Stepwise replacements in a minibinder against pantothenate kinase

The target was pantothenate kinase from Actinomycetes.

Target sequence: MTAPPVVRLSPDGRELDSLLGPQVRLLGVSGSPGAGKSTLAAALALRLGGRVVPMDGFHYADVELRRRGLLARKGAPETFDAEGYAALLARVRERRAGEAPVVAPAFERDLEQPLAGAVAVPDEAHEETGLVVTEGNYLLLDEPRWAAVRTPLDAVWHVVVDEPLRRGRLLARHEAYGKSAADAAAWVASVDDPNAVLVEGVRHRADLVLDLTAWSPAGGSGLP

Starting binder sequence: GSFFERVLRSAESYISREEFERLFIPLLERRTGARSLEEFDEGSFPSDDDLLRAFLLFLRRYAD

Backbone model:
């Protein structure tokens, strides 16, 4: 078994234009919380003409979490509809030109619930390329439910970033959504860190590891 | 069909249109110095690269 190659992105991320093989139409992007999965997926889709399907849209709604006794576990692998995610990705893969778009759910931040039918795949503007990037923490897990999610994917890349940067970005995001600094730190310790341990334990299953530490998508500090 | 419309549609994978406009537009205005997107003319409208960079920073902050 060979360790996956590791590519360190330069500040401008130009490597992205040549890393994607010509046959890859359905790409997975995996990584720990705060590693930059959404940012990389969006960069690929917008630069190369594609569409992003986030894993987060397959999170169970609170009514189902309550039924399962999983409200305290929100965000863990068992709180996602992995079977529905696998089925949707299979539909995306099997779709032929001229057929209606497959519609995927998105996670609605205001509701903190999934919203069905929020994401059309493909986006009309990019049908000719056909690139779909799906991103989520658990794409490399080897348990049966999550292995089925990987089956339709042409490749899965795993993203990493320097640990202090990852943690700082993760804390800032929790605070941006209204947690106090103390609550953000508690959530990171009790929820995000255990999830990161799980996700990093299966990094070796990736087709490629991208180190995003030097990548500067804003071209510096354009935001205050 | 513009690049800005593609950014708006991409944002909908993560956040409502209303929340995106509330959070993203002031950030883009500070980056470009404009008071609102309605004040952009063709010569001062953010380039596709500026839009991409601002959106990727937005996602780093608010998505993952």
């Amino acid at each position: 078994m060979t360790a996956p190659p590791v590519v360190r992105l330069s500040p401008d991320g130009r490597e992205l234009d040549s890393l994607l093989g010509p046959q890859v139409r359905l790409l997975g992007v995996s990584g720990s919380p705060g590693a930059g999965k959404s940012t990389l997926a969006a960069a690929l889709a917008l630069r190369l003409g594609g569409r992003v399907v986030p894993m987060d849209g397959f999170h169970y709604a609170d009514v189902e979490l309550r039924r399962r006794g999983l409200l305290a576990r929100k965000g863990a692998p068992e709180t996602f509809d992995a079977e529905g995610y696998a089925a949707l990705l299979a539909r995306v893969r099997e779709r032929r030109a001229g057929e209606a778009p497959v519609v995927a759910p998105a996670f609605e931040r205001d509701l903190e619930q999934p919203l069905a039918g929020a994401v059309a795949v493909p986006d009309e503007a990019h049908e000719e390329t056909g690139l779909v990037v799906t991103e989520g923490n658990y794409l490399l897990l080897d348990e049966p439910r999550w292995a089925a999610v990987r089956t339709p994917l042409d490749a899965v890349w795993h993203v990493v970033v320097d640990e202090p940067l990852r943690r700082g970005r993760l804390l800032a995001r929790h605070e941006a959504y209204g947690k106090s600094a103390a609550d953000a730190a508690a959530w990171v310790a009790s929820v995000d860190d255990p999830n990161a341990v799980l996700v990093e334990g299966v990094r070796h299953r990736a087709d490629l590891v991208l180190d995003l530490t030097a990548w500067s998508p804003a071209g510096g500090s354009g935001l205050p | 069909g513009s690049f800005f419309e593609r950014v708006l549609r991409s944002a909908e994978s993560y956040i409502s249109r209303e929340e995106f406009e509330r959070l993203f537009i002031p950030l883009l205005e500070r980056r470009t110095g404009a008071r609102s997107l309605e004040e952009f003319d063709e010569g001062s409208f953010p380039s596709d690269d500026d839009l991409l960079r601002a959106f990727l920073l937005f996602l780093r902050r608010y998505a993952d």

All structures and binding outcomes described here were computed, and none has been measured.

Step 1 introduced R60K into the starting binder, which served as the template, meaning the best design so far. In helix 3, R60 hydrogen-bonded through its backbone to target T39 and lay against target P217 and the like-charged R169. Engineered into the template, the replacement was predicted to loosen binding. The variant could not be placed reliably on the target. Lysine may have kept the repulsion while fitting the site less well than arginine.

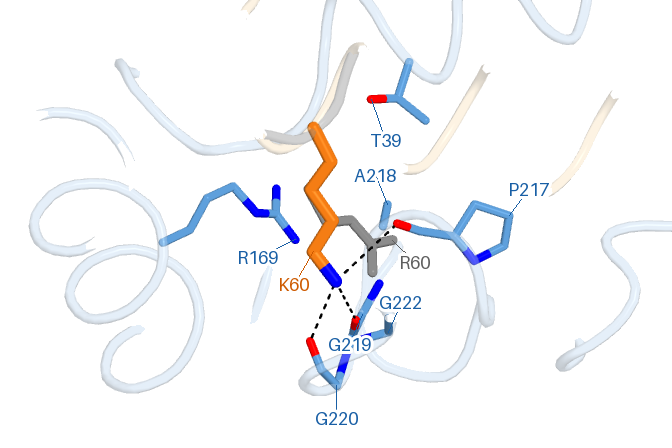
R60K near target T39, R169 and P217, with the old side chain in gray, the new one in orange and target residues in blue. The close-ups each come from a single predicted structure, whose polar contacts are dashed; only those that persist from model to model count as bonds in the text.

Step 2 combined R31K and F55L. R31, in helix 2, hydrogen-bonded to the backbone of target A218, and F55, in helix 3, rested on target L46. In simulations of the complex, the variant was predicted to bind less favorably than the template. No dependable binding mode emerged, and either shorter side chain might have fallen short of its partner.

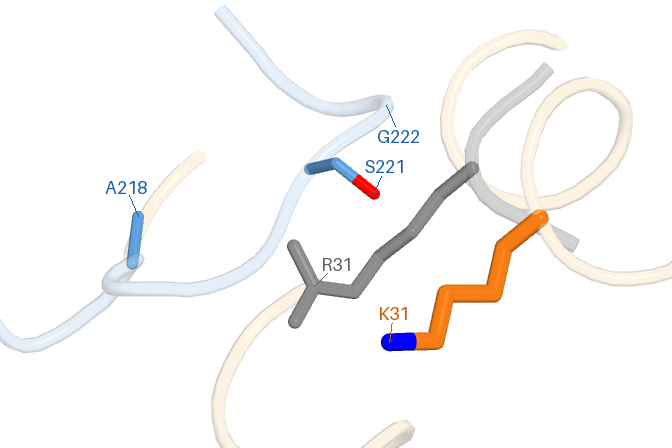
R31K beside target A218, S221 and G222.

Step 3 paired R61W with A63W. R61 touched target A176 from helix 3, while the backbone of A63, in the terminal loop, hydrogen-bonded to target R173. Following these replacements, the binder was expected to bind less tightly. Its position was uncertain, although crowding by two bulky rings was a plausible cause.

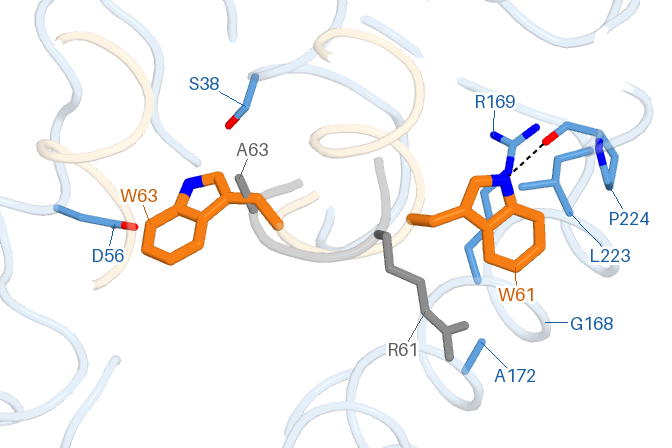
R61W and A63W among target S38, D56, R169, A172 and L223.

Step 4 made D64K at the C terminus. D64 formed salt bridges with target K37 and R173 and hydrogen bonds to the target backbone at G34, K37 and S38. For this variant, the predicted strength of binding shrank. No trustworthy complex was obtained, probably because lysine brought a positive charge into a site suited to a carboxylate.

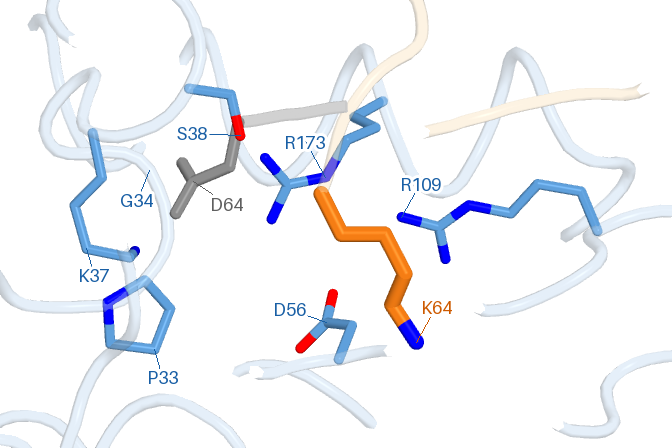
D64K laid onto the template's pose, with target G34, K37, S38 and R173.

Step 5 tested R61K, at the binder position that lay against target A176. With lysine there, the modelled binder held the target about as firmly, and the template was kept. K61 only grazed target R173 and A176, suggesting that the arginine had contributed little.

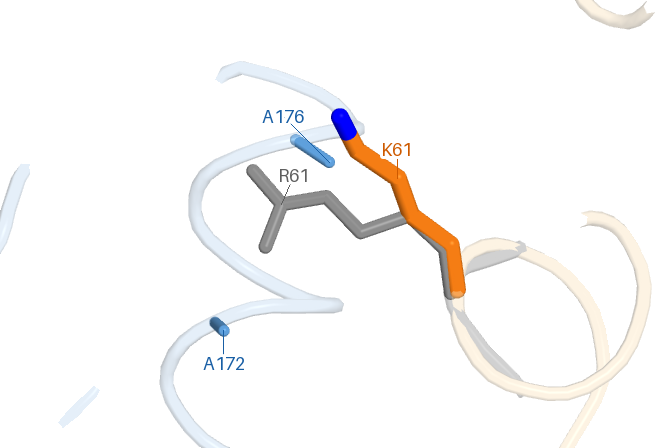
R61K next to target A172 and A176.

Step 6 introduced V7T in helix 1, where valine contacted target L46. The replacement loosened computed binding. The variant had no well-defined placement, but threonine resembles valine in shape, so the likely cost was a hydroxyl group in a hydrophobic contact.

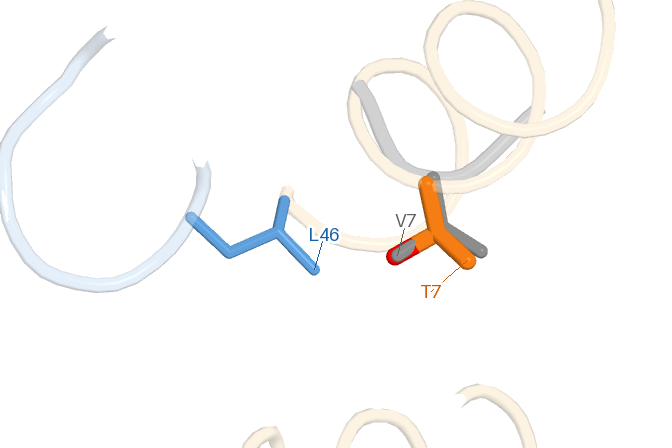
V7T facing target L46.

Step 7 combined R60D, beside target R169, with A63Y, whose position supplied a backbone hydrogen bond to target R173. In simulations, the variant was predicted to bind about as favorably as the template and was not carried forward. D60 formed a salt bridge with target R169, and its backbone bonded to target R173 instead of T39. Y63 kept its backbone bond, but binder Y62 lost its packing against target A176. Gains and losses may have cancelled.

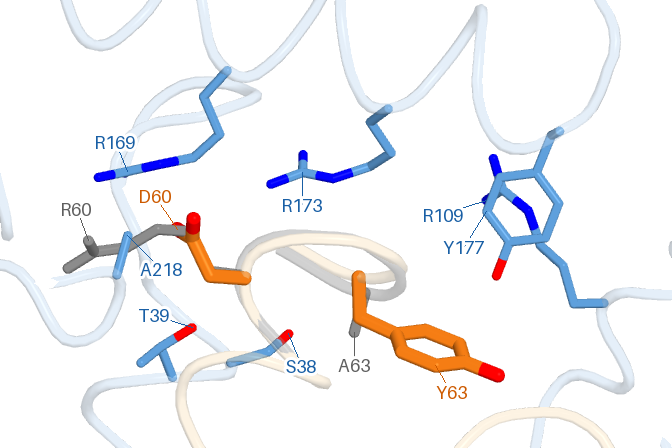
R60D and A63Y with target T39, R169, R173 and Y177.

Step 8 made R31S and R61L, replacing the arginines that contacted target A218 and A176, respectively. Following this change, the binder was expected to bind about as tightly as the template, which was retained. S31 had no lasting contact, L61 brushed target R173, A176 and Y177, and binder R60 no longer packed against target P217. Neither replaced arginine appeared essential.

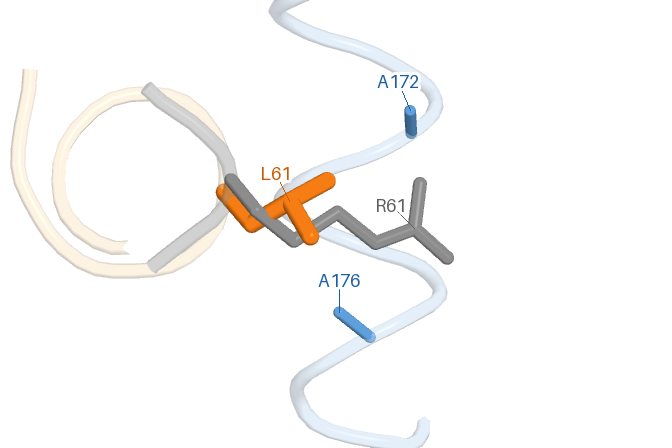
R61L beside target A172 and A176.

Step 9 paired L57V and Y62F in helix 3. L57 lay against target A218 and L223, and Y62 against target A176 and Y177. The predicted strength of binding persisted, and the template stayed unchanged. V57 kept only the A218 contact, whereas F62 retained both its packing and a backbone hydrogen bond to target Y177, implying that the tyrosine hydroxyl was dispensable.

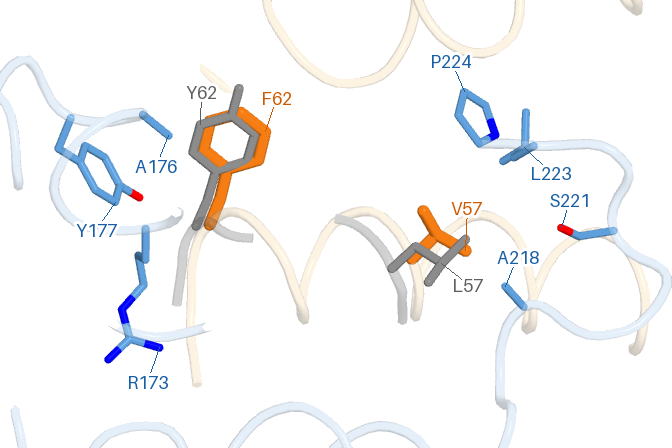
Y62F and L57V with target A176, Y177, A218 and L223.

Step 10 introduced L59M in helix 3, where leucine touched target T39. With methionine, the modelled binder held the target more firmly, and it became the template. M59 reached target S38 and A42 as well as T39. Its longer, flexible side chain probably fitted this helical surface better, outweighing lost contacts between binder R6 and target H126 and between binder R53 and target A218.

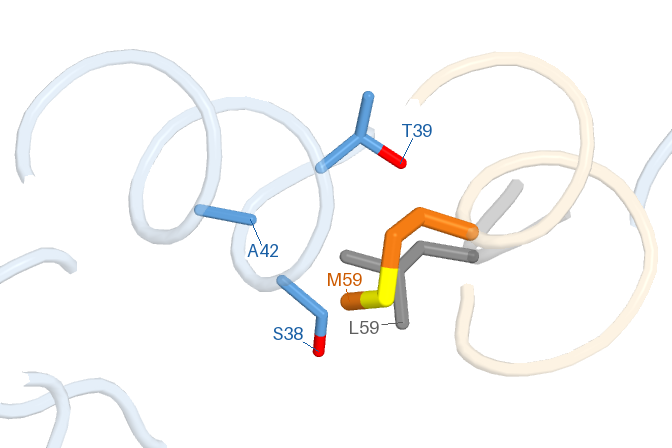
L59M against target S38, T39 and A42.

Step 11 combined I15F and L52E. I15, in a loop, lightly touched target Y177, and L52, in helix 3, rested on target L46 and R47. Engineered into the template, the pair tightened predicted binding greatly, and both were carried forward. E52 packed against target R47 and formed a salt bridge with it, while F15 only skimmed target R109 and Y177. Binder S13, E19 and L56 gained packing against target V52, R109 and W215, respectively. The charge pair offered the clearest explanation, although neither replacement was tested alone.

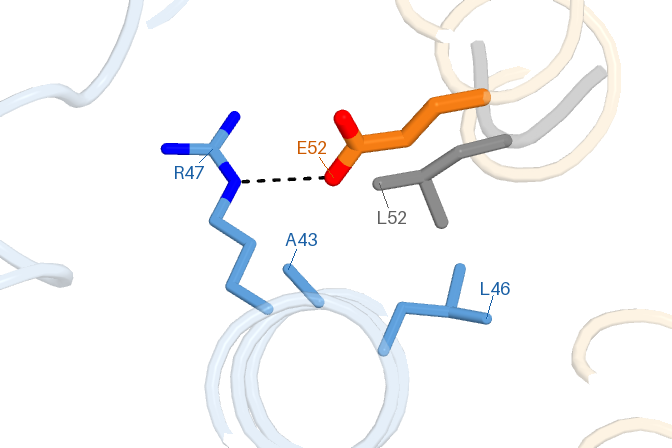
L52E near target A43, L46 and R47.

Step 12 made A54F in helix 3, where alanine had no consistent contact with the target. In simulations, the variant was predicted to bind more favorably, and it became the template. F54 lay against target G222 and L223, and binder L23 gained contact with target Y177, although binder R60 lost a hydrogen bond to the backbone of target W215. The ring presumably covered a part of the target's C-terminal loop that alanine could not reach.

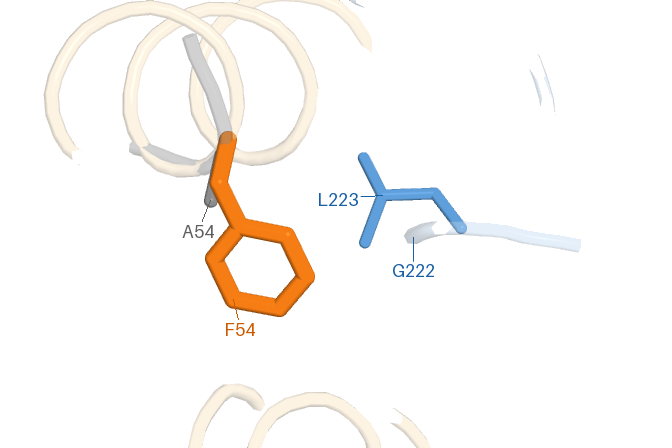
A54F beside target G222 and L223.

Step 13 paired M59Q with R61G. M59 packed against target S38, T39 and A42, whereas R61 made only glancing contacts with target R173, A176 and P224. Following these replacements, the binder was expected to bind far less tightly. It had no reliable docked position. Glutamine may have put a polar amide into a snug contact, and glycine may have destabilized helix 3, but their effects could not be separated.

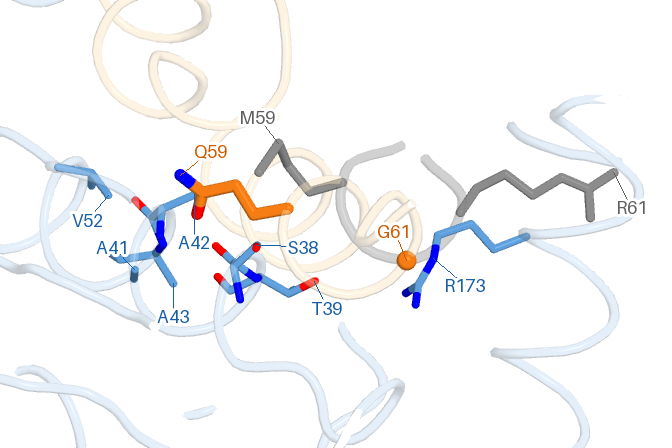
R61G and M59Q laid onto the template's pose, with target S38, T39, A42 and R173.

Step 14 combined R9Y and F58M. The backbone of R9, in helix 1, hydrogen-bonded to target R51, and F58, in helix 3, grazed target L223. The computed strength of binding shrank. Y9 kept the backbone bond, packed against target R51, D123 and H126, and hydrogen-bonded to the D123 backbone, while M58 made no stable contact. Elsewhere, binder F15 and E19 lost their packing against target R109, as did binder L23 against target Y177. These losses may have outweighed the local gains.

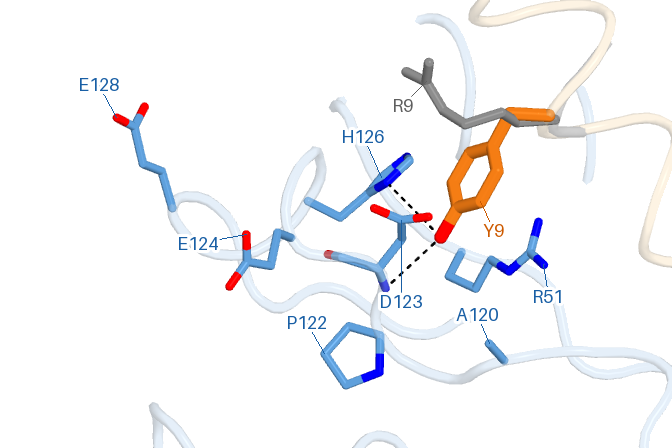
R9Y among target R51, D123 and H126.

Step 15 made Y14R and L57Y. Y14, in helix 1, nestled against target S38, V52, P54 and E135 and hydrogen-bonded to E135, while L57 touched target A218 and L223. With both replacements, the modelled binder held the target far less firmly. Y57 kept the leucine's partners. R14 formed salt bridges with target D56 and E135, but gave up the ring's packing and lay near the positive charge of target R109. Position 14 therefore seemed the likelier cause, though it was not tested separately.

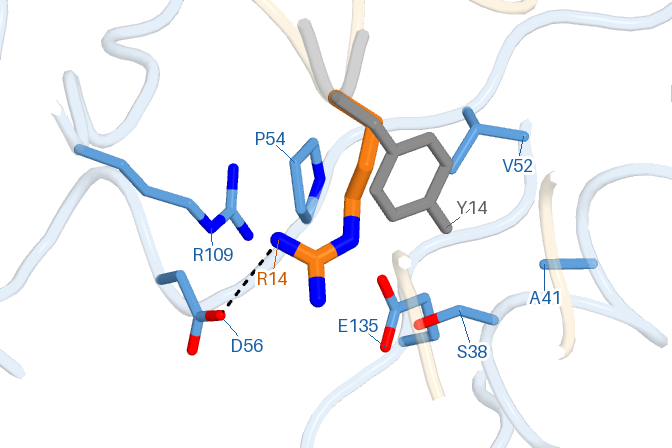
Y14R with target V52, P54, D56, R109 and E135.

Step 16 combined S10V and R60A. S10, in helix 1, scarcely reached target A42 and L46, and R60 still lay against target R169. Engineered into the template, the pair tightened predicted binding, and both were kept. V10 packed against target A42 and L46, and A60 retained the backbone bond to target T39. Binder R53 traded packing against target P217 for a hydrogen bond to target S216, and binder L57 lost contact with target A218. Added hydrophobic contact, relief of charge repulsion or both could have been responsible.

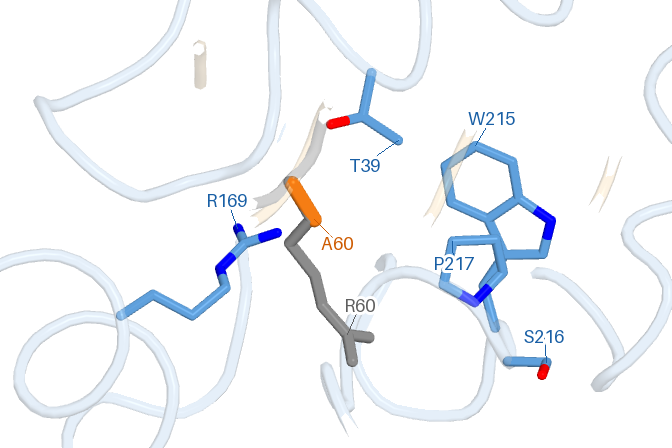
R60A near target T39, R169 and P217.

The best design was that of step 16, which carried S10V, I15F, L52E, A54F, L59M and R60A and was predicted, with a confidently modelled interface, to bind far more strongly than the starting binder.

Final binder sequence: GSFFERVLRVAESYFSREEFERLFIPLLERRTGARSLEEFDEGSFPSDDDLERFFLLFMARYAD

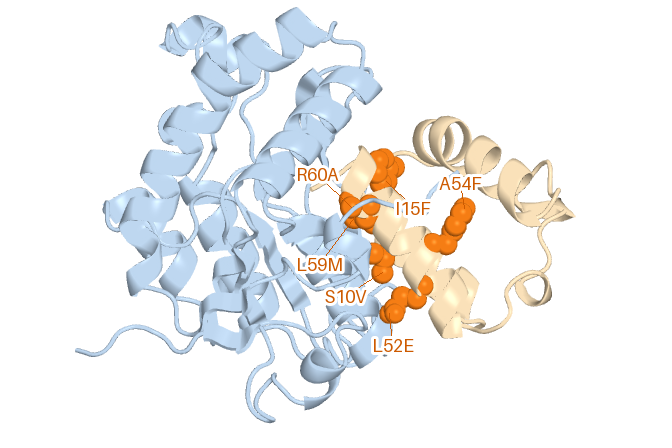
The final complex, with the target in pale blue, the binder in pale orange and side chains that differ from the start as orange spheres.

Overall, the predictions favored hydrophobic cover of the target helix bearing T39, A42 and L46, supplied by binder F3, V7, V10, F55, L56 and M59. They also favored an aromatic ring at binder position 54 against target L223, and tyrosine at position 14 against target V52, P54 and E135. Acidic side chains were preferred at binder position 64, beside target K37 and R173, and probably at position 52, beside target R47, while alanine suited position 60, next to target R169. Of the retained replacements, only L59M and A54F were assessed individually. Binder positions 31, 57, 61, 62 and 63 tolerated some variation. The predictions disfavored a polar threonine at position 7 and lysine at 60 or 64 and, on the evidence of paired replacements, leucine at 55, arginine at 14, tryptophans at both 61 and 63, and glutamine at 59 together with glycine at 61.